# Side-chain substitutions in a minibinder against a Bacillus DUF1643 protein

The target, a DUF1643 domain-containing protein from Bacillus: MIRDAIIEGNHRYSLTRVWDITNENRALFIMLNPSTADEQQDDMTTKRCINFAKRWKCGSLEICNLFSYRTTYPKDLRKLPYPDIIGEKNRYYLEKAFKEATIVVVAWGKQGKLHKQSTHIHPLLKQWSHEHKKTIYCLGFLRNKEPRHPLYAPTETEIIDFFTNPPFDGGKLPCKIGKQ

The starting design, a minibinder of 93 residues: QDLEDLIEDLMVDMQELFEKARENAKKKGKKGGELSEADVQRIREAFKRKMPNISEADLEQLVNEYARLFAHKPRQEVELEMATLMRQLAKSQ

Two binder helices faced a site made largely of loops and helices. Helix 1 ran past the target's basic Arg143, Arg148, Lys110 and Arg78, while helix 4 met its Asp43, Met44, Thr45, Arg48 and Leu151. Both touched target Tyr152.

All structures and outcomes described here were predicted by a model, and none was measured experimentally. Each candidate was made from, and compared with, the best design up to that point, called the parent.

## 1. Gln1Glu/Val12Tyr/Gln76Asn

In the starting binder, Gln1 grazed target Arg143, and Val12 rested against target Lys110, Gln111 and Tyr152. Gln76 formed hydrogen bonds with the target's Asp43, Met44 and Thr45. The calculation strongly disfavored this candidate.

Tyr12 lay against target Pro74 and Gln111, away from Lys110 and Tyr152. Asn76 kept only the hydrogen bond to Asp43, and Glu1 had no lasting contact. Extra bulk at position 12 and shorter reach at 76 were both plausible causes.

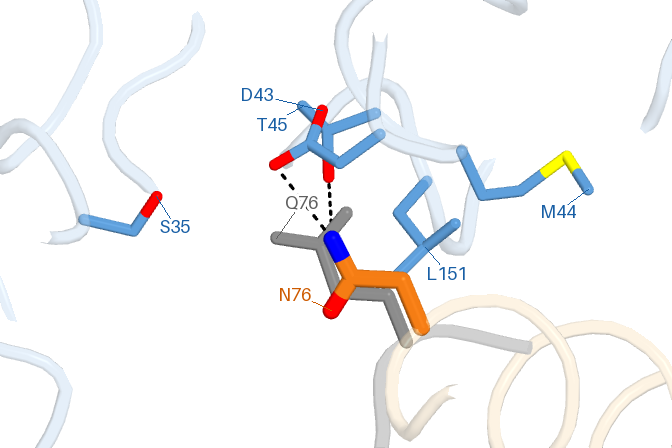
Gln76Asn beside target Asp43, Met44 and Thr45, with the old side chain in gray, the new one in orange and target residues in blue. These views use one predicted model apiece and draw its polar contacts as dashes; the description keeps to bonds found in a majority of the models.

## 2. Asp2Ser

Binder Asp2, at the start of helix 1, made only marginal contact with target Arg143 and Arg148. Serine came out ahead in the prediction and was carried forward.

Ser2 just brushed target Gly171, while binder Glu8 gained packing against target His149. A small adjustment of the helix may have been responsible, since the serine's own contacts explained little.

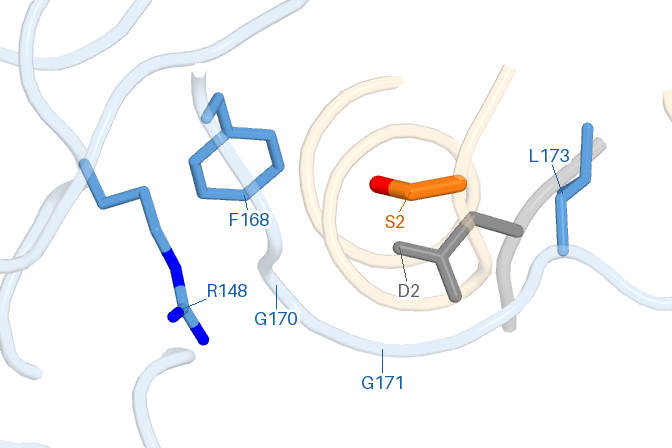
Asp2Ser near target Arg148, Gly170 and Gly171.

## 3. Gln1Leu/Glu8Ile/Val12Leu

The parent's Glu8 sat among target Leu142, His149 and Tyr152, hydrogen-bonded to the His149 backbone. Gln1 lay against target Arg143, and Val12 against Lys110, Gln111 and Tyr152. The three substitutions brought a large predicted loss.

The binder could no longer be placed reliably on the target. Isoleucine cannot accept a hydrogen bond through its side chain, which made position 8 a suspect, although its effect was not isolated.

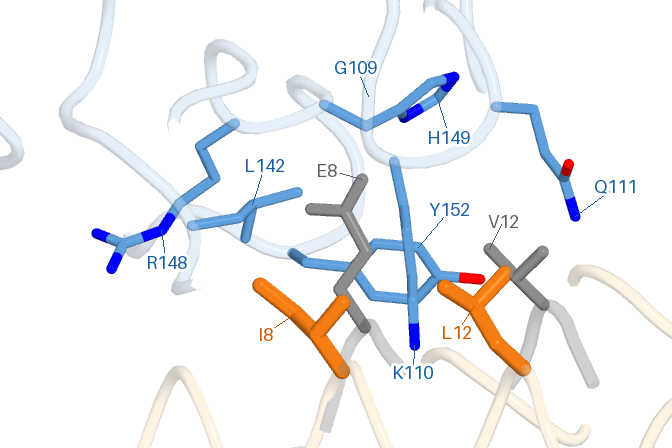
Glu8Ile and Val12Leu with target Lys110, Leu142, His149 and Tyr152.

## 4. Glu16Asp

Binder Glu16 leaned on target Pro74 and formed a salt bridge with Arg78. The predicted effect of shortening it to aspartate was negative.

Asp16 lost both contacts and only grazed target Lys75. The binder shifted, its Glu19 pairing with Lys75 and its Glu79 leaving target Leu151. Because the charge was unchanged, the missing methylene group probably left the carboxylate too far from Arg78.

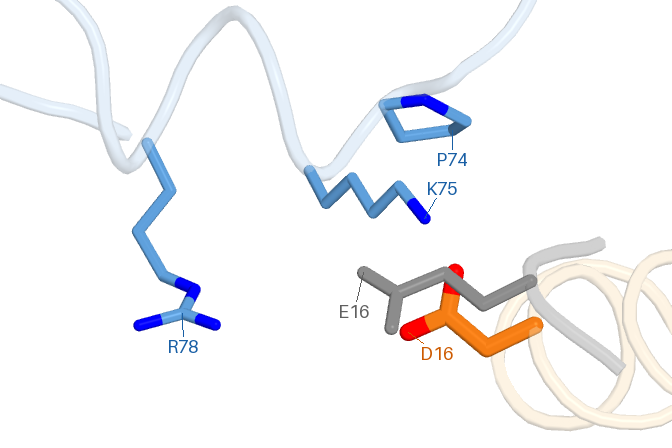
Glu16Asp with target Pro74, Lys75 and Arg78.

## 5. Glu4Asp/Asp5Asn/Leu80Phe

Binder Glu4 formed a salt bridge with target Arg148 and touched Pro154, while Asp5 engaged both the charge and the backbone of target Arg143. Leu80 lay on target Met44 and Arg48. This candidate was favored by the calculation and became the parent.

Asp4 kept its salt bridge but left Pro154, and Asn5 kept the backbone hydrogen bond without the charge pair. Phe80 met the same residues as leucine. Its broad ring may have covered the methionine and arginine side chains better, but credit could not be assigned to any one substitution.

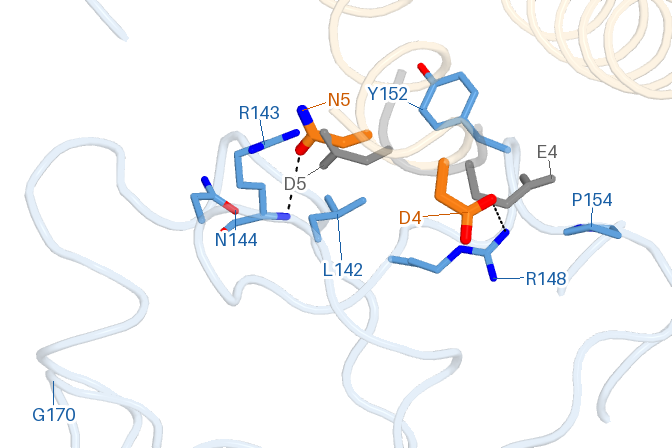
Glu4Asp and Asp5Asn with target Arg143, Arg148 and Pro154.

## 6. Gln76Glu

Binder Gln76 lay against target Asp43 and Leu151, hydrogen-bonding to the Thr45 side chain and the backbone of Met44 and Thr45. Glutamate was expected to hurt.

Glu76 preserved those hydrogen bonds but brought a negative charge close to Asp43. With the shape almost unchanged, repulsion between the two carboxylates was the likely reason.

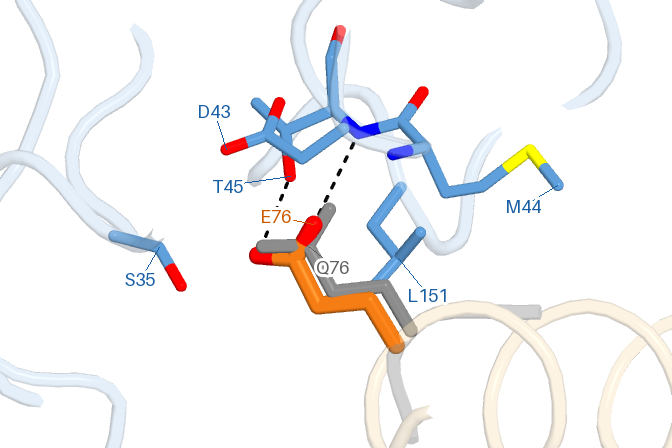
Gln76Glu among target Asp43, Met44, Thr45 and Leu151.

## 7. Asn5Glu/Asp9Asn/Phe80Val

In the parent, Asn5 bonded to the backbone of target Arg143, Asp9 formed a salt bridge with target Lys110, and Phe80 covered target Met44 and Arg48. The candidate came out far behind in the prediction.

Glu5 retained the backbone bond, while Asn9 held Lys110 by a hydrogen bond alone. Val80 touched target Met44 and Leu151 but no longer Arg48. The lost charge pair and the smaller hydrophobic surface could each have contributed.

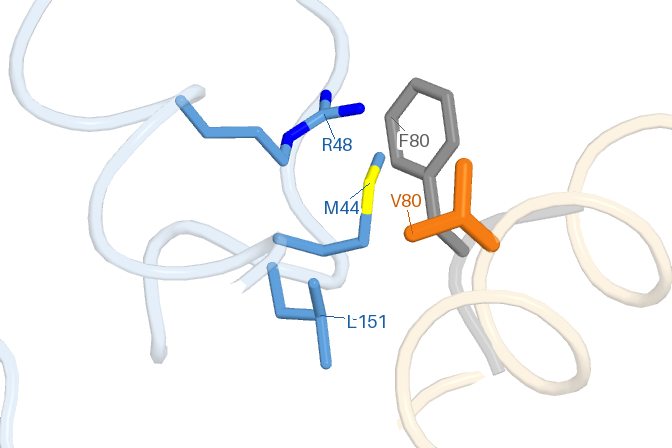
Phe80Val with target Met44, Arg48 and Leu151.

## 8. Glu8Lys

This substitution reversed the charge of binder Glu8, which was nestled against target Leu142, His149 and Tyr152. The predicted effect was strongly negative.

No dependable arrangement of the complex emerged. In earlier parents the carboxylate had accepted hydrogen bonds from the target backbone, which neither lysine nor the isoleucine of candidate 3 could do. A positive charge probably also suited this basic region poorly.

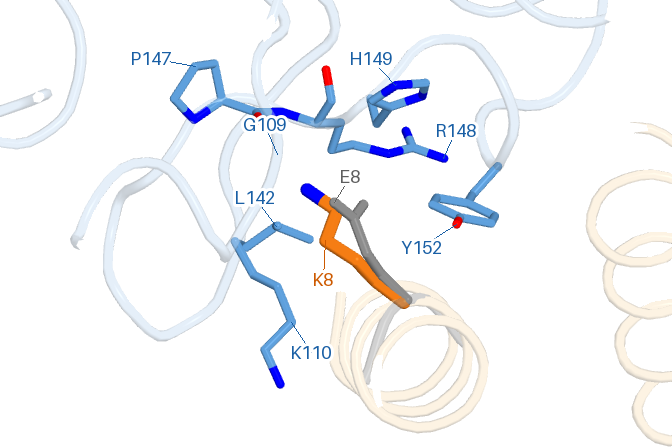
Glu8Lys laid onto the parent's pose, with target Lys110, Leu142, His149 and Tyr152.

## 9. Asp9Asn/Arg75Thr/Phe80Asp

Binder Asp9 paired with target Lys110, Arg75 bonded to the backbone of target Thr72, and Phe80 rested on target Met44 and Arg48. Replacing all three was heavily disfavored by the calculation.

The binder's position became too uncertain for contacts to be assigned. Putting a small carboxylate against methionine was plausibly costly, as was neutralizing position 9.

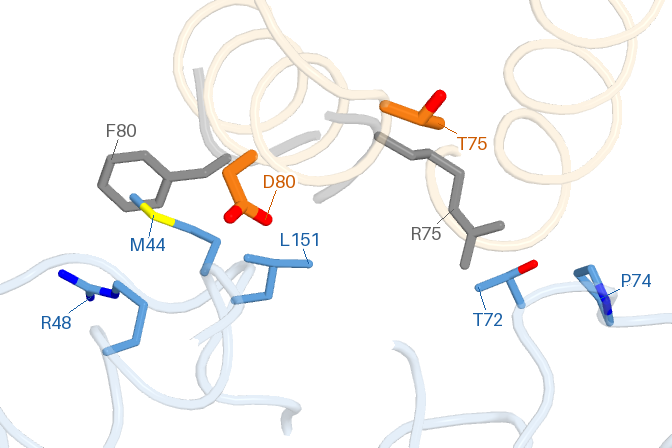
Phe80Asp and Arg75Thr laid onto the parent's pose, with target Met44, Arg48 and Thr72.

## 10. Gln15Met/Glu23Arg/Arg87Gln

Binder Gln15 touched target Pro74 and hydrogen-bonded to Tyr152, while Glu23 skimmed target Tyr73. Arg87 bonded to the Tyr152 backbone and lay on target Pro154, near the like charge of Arg148. A large predicted loss followed.

The model gave no trustworthy placement for this candidate. Disturbing the hydrogen bonds to Tyr152 from both helices was one possible explanation.

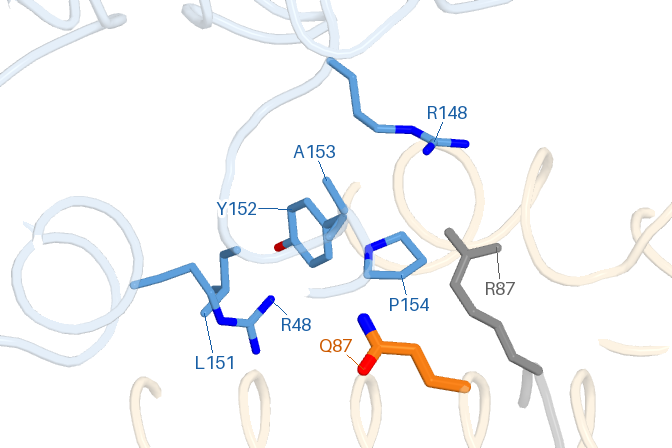
Arg87Gln with target Arg148, Tyr152 and Pro154.

## 11. Arg87His

Here binder Arg87, with its contacts to target Tyr152 and Pro154, was replaced alone. The candidate came out about level in the prediction, and the parent was retained.

His87 stayed against Pro154, losing both the backbone hydrogen bond and the close approach of like charges at target Arg148. These changes may have offset each other.

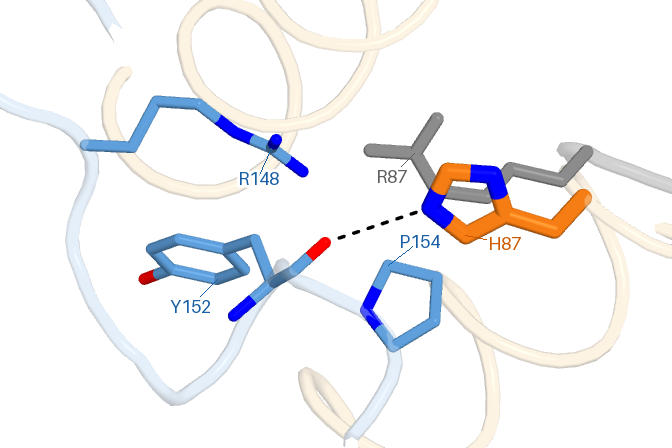
Arg87His with target Arg148, Tyr152 and Pro154.

## 12. Met11Val/Glu77Tyr/Arg87Leu

The parent's Met11 lay against target Tyr152, Glu77 against target Met44, and Arg87 against target Tyr152 and Pro154. Together, the substitutions were expected to hurt considerably.

With the binder's placement unresolved, contacts offered no explanation. Valine is shorter than methionine and less suited to a helix, so it may have supported Tyr152 poorly, but the other substitutions could not be excluded.

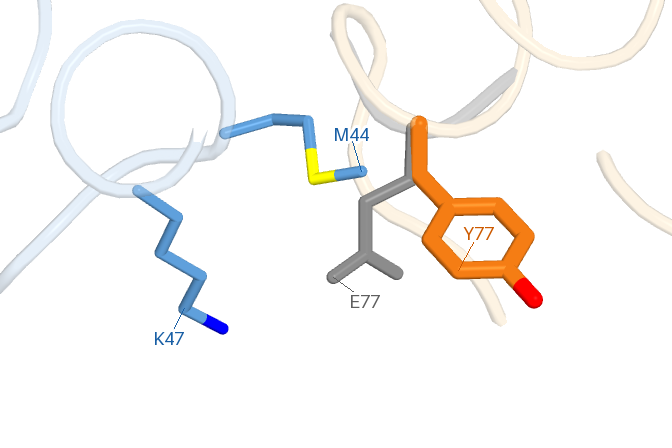
Glu77Tyr laid onto the parent's pose, with target Met44 and Lys47.

## 13. Val12Pro

Binder Val12, in the middle of helix 1, touched target Lys110, Gln111 and Tyr152. Proline left the design far behind in the prediction.

Pro12 made no persistent contact, and binder Asp13 and Glu16 lost their salt bridges to target Lys110 and Arg78, although Ile7 and Asp9 gained contacts earlier in the helix. Proline lacks the amide hydrogen needed for helical bonding and probably distorted this segment.

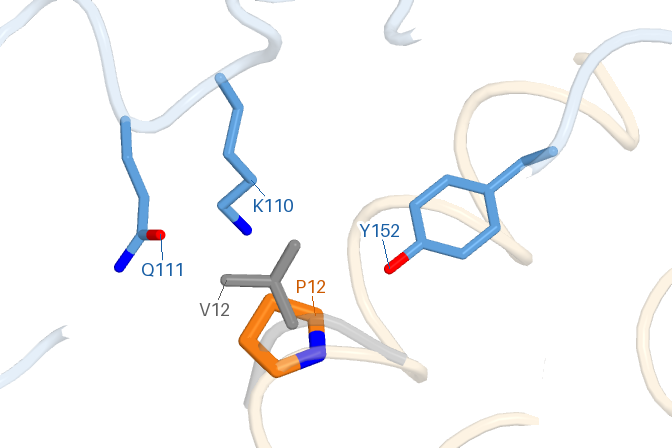
Val12Pro with target Lys110, Gln111 and Tyr152.

## 14. Gln1Leu/Glu16Lys/Phe80Ser

Binder Gln1 lightly touched target Arg143, Glu16 engaged target Pro74 and Arg78, and Phe80 covered target Met44 and Arg48. The calculation disfavored this combination by a wide margin.

Leu1 settled against Arg143, Lys16 found no stable partner, and Ser80 turned to target Leu151, bonding to its backbone. Binder Val12 and Gln15 also lost contacts with target Tyr152. Charge reversal opposite Arg78 and removal of the aromatic ring were both likely contributors.

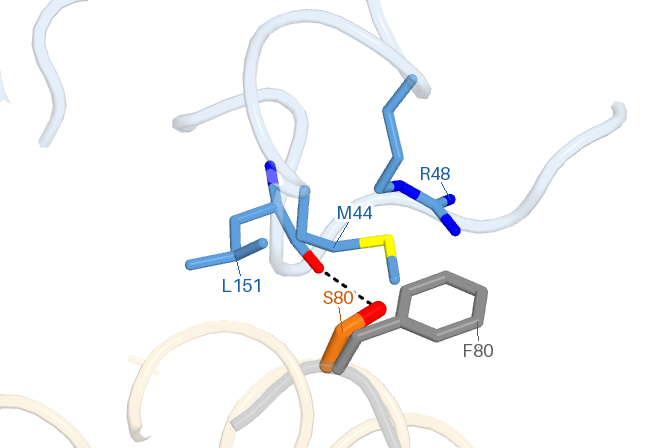
Phe80Ser with target Met44, Arg48 and Leu151.

## 15. Glu19Gln/Pro74Asp/Gln88Asn

Binder Glu19 rested on target Tyr73, whereas the binder's own Pro74, in a loop, and Gln88, in helix 4, had no sustained target contact. The result was a predicted gain, and all three substitutions were carried forward.

Gln19 stayed on Tyr73, and Asp74 and Asn88 remained outside the interface. Binder Ile7, Asp9 and Glu16 gained contacts with target Tyr152, Arg143 and Lys75, respectively, while binder Val12, Asp13 and Gln15 lost others. This exchange did not clearly explain the gain.

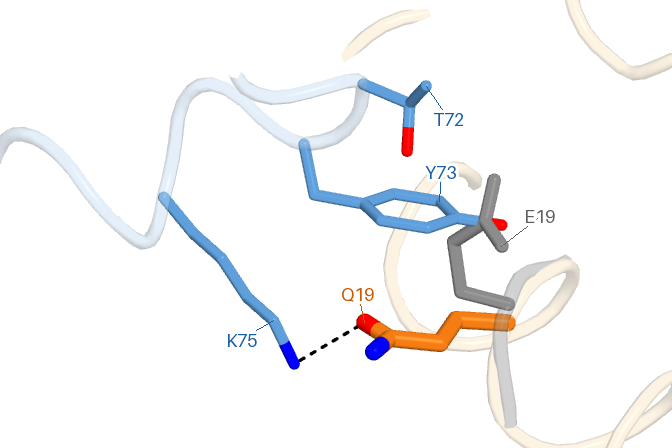
Glu19Gln with target Thr72, Tyr73 and Lys75.

## 16. Arg75Met

Binder Arg75 hydrogen-bonded to the backbone of target Thr72 and lay along Tyr73. The predicted effect of methionine was roughly neutral, so the parent was kept.

Met75 rested against both residues without the hydrogen bond, suggesting that a long nonpolar side chain served about as well.

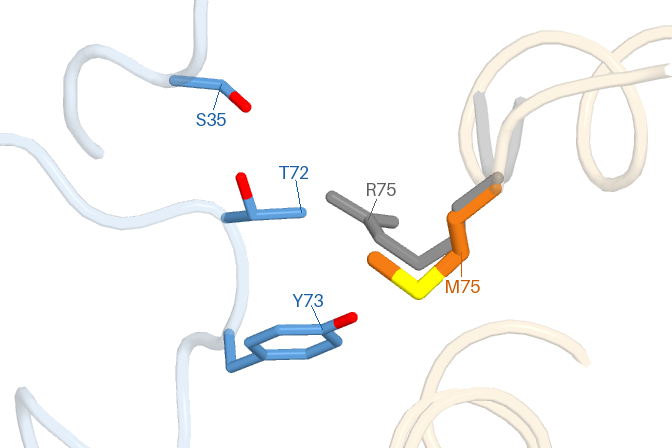
Arg75Met with target Ser35, Thr72 and Tyr73.

## The final design and the target's preferences

The best design was candidate 15, which came out far ahead of the start in the prediction, with a confidently modelled interface. It carried Asp2Ser/Glu4Asp/Asp5Asn/Glu19Gln/Pro74Asp/Leu80Phe/Gln88Asn.

Its sequence: QSLDNLIEDLMVDMQELFQKARENAKKKGKKGGELSEADVQRIREAFKRKMPNISEADLEQLVNEYARLFAHKDRQEVEFEMATLMRNLAKSQ

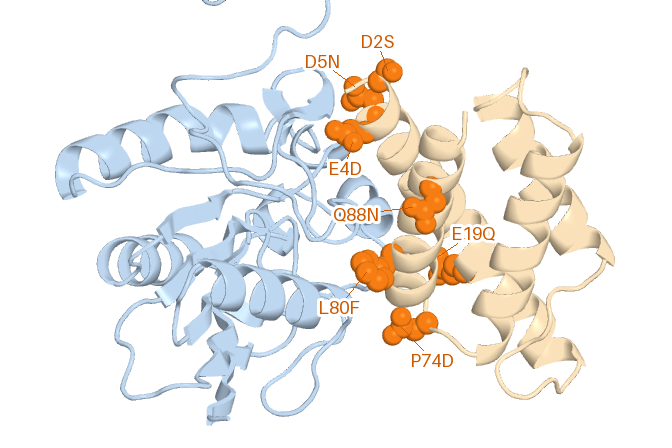
The final complex, with the target in pale blue, the binder in pale orange and side chains that differ from the start as orange spheres.

On binder helix 1, the predictions favored glutamate at position 8, against target Leu142, His149 and Tyr152, and at 16, where it was long enough to reach Arg78. They also favored compact valine at 12, beside target Lys110 and Gln111. Asp9, paired with target Lys110 and Arg143, and Met11, on Tyr152, appeared worth keeping, though they were changed only in combinations.

On helix 4, the predictions favored neutral glutamine at 76, bonded to target Met44 and Thr45. A large hydrophobic side chain appeared to suit position 80, over target Met44 and Arg48, again on evidence from combinations. Positions 75 and 87 tolerated methionine and histidine, respectively.

Single substitutions in the binder argued against a positive charge at 8, proline at 12, a shorter acid at 16 and a negative charge at 76. Overall, the predictions favored designs that preserved the original side chains at these four positions while adjusting the residues around them.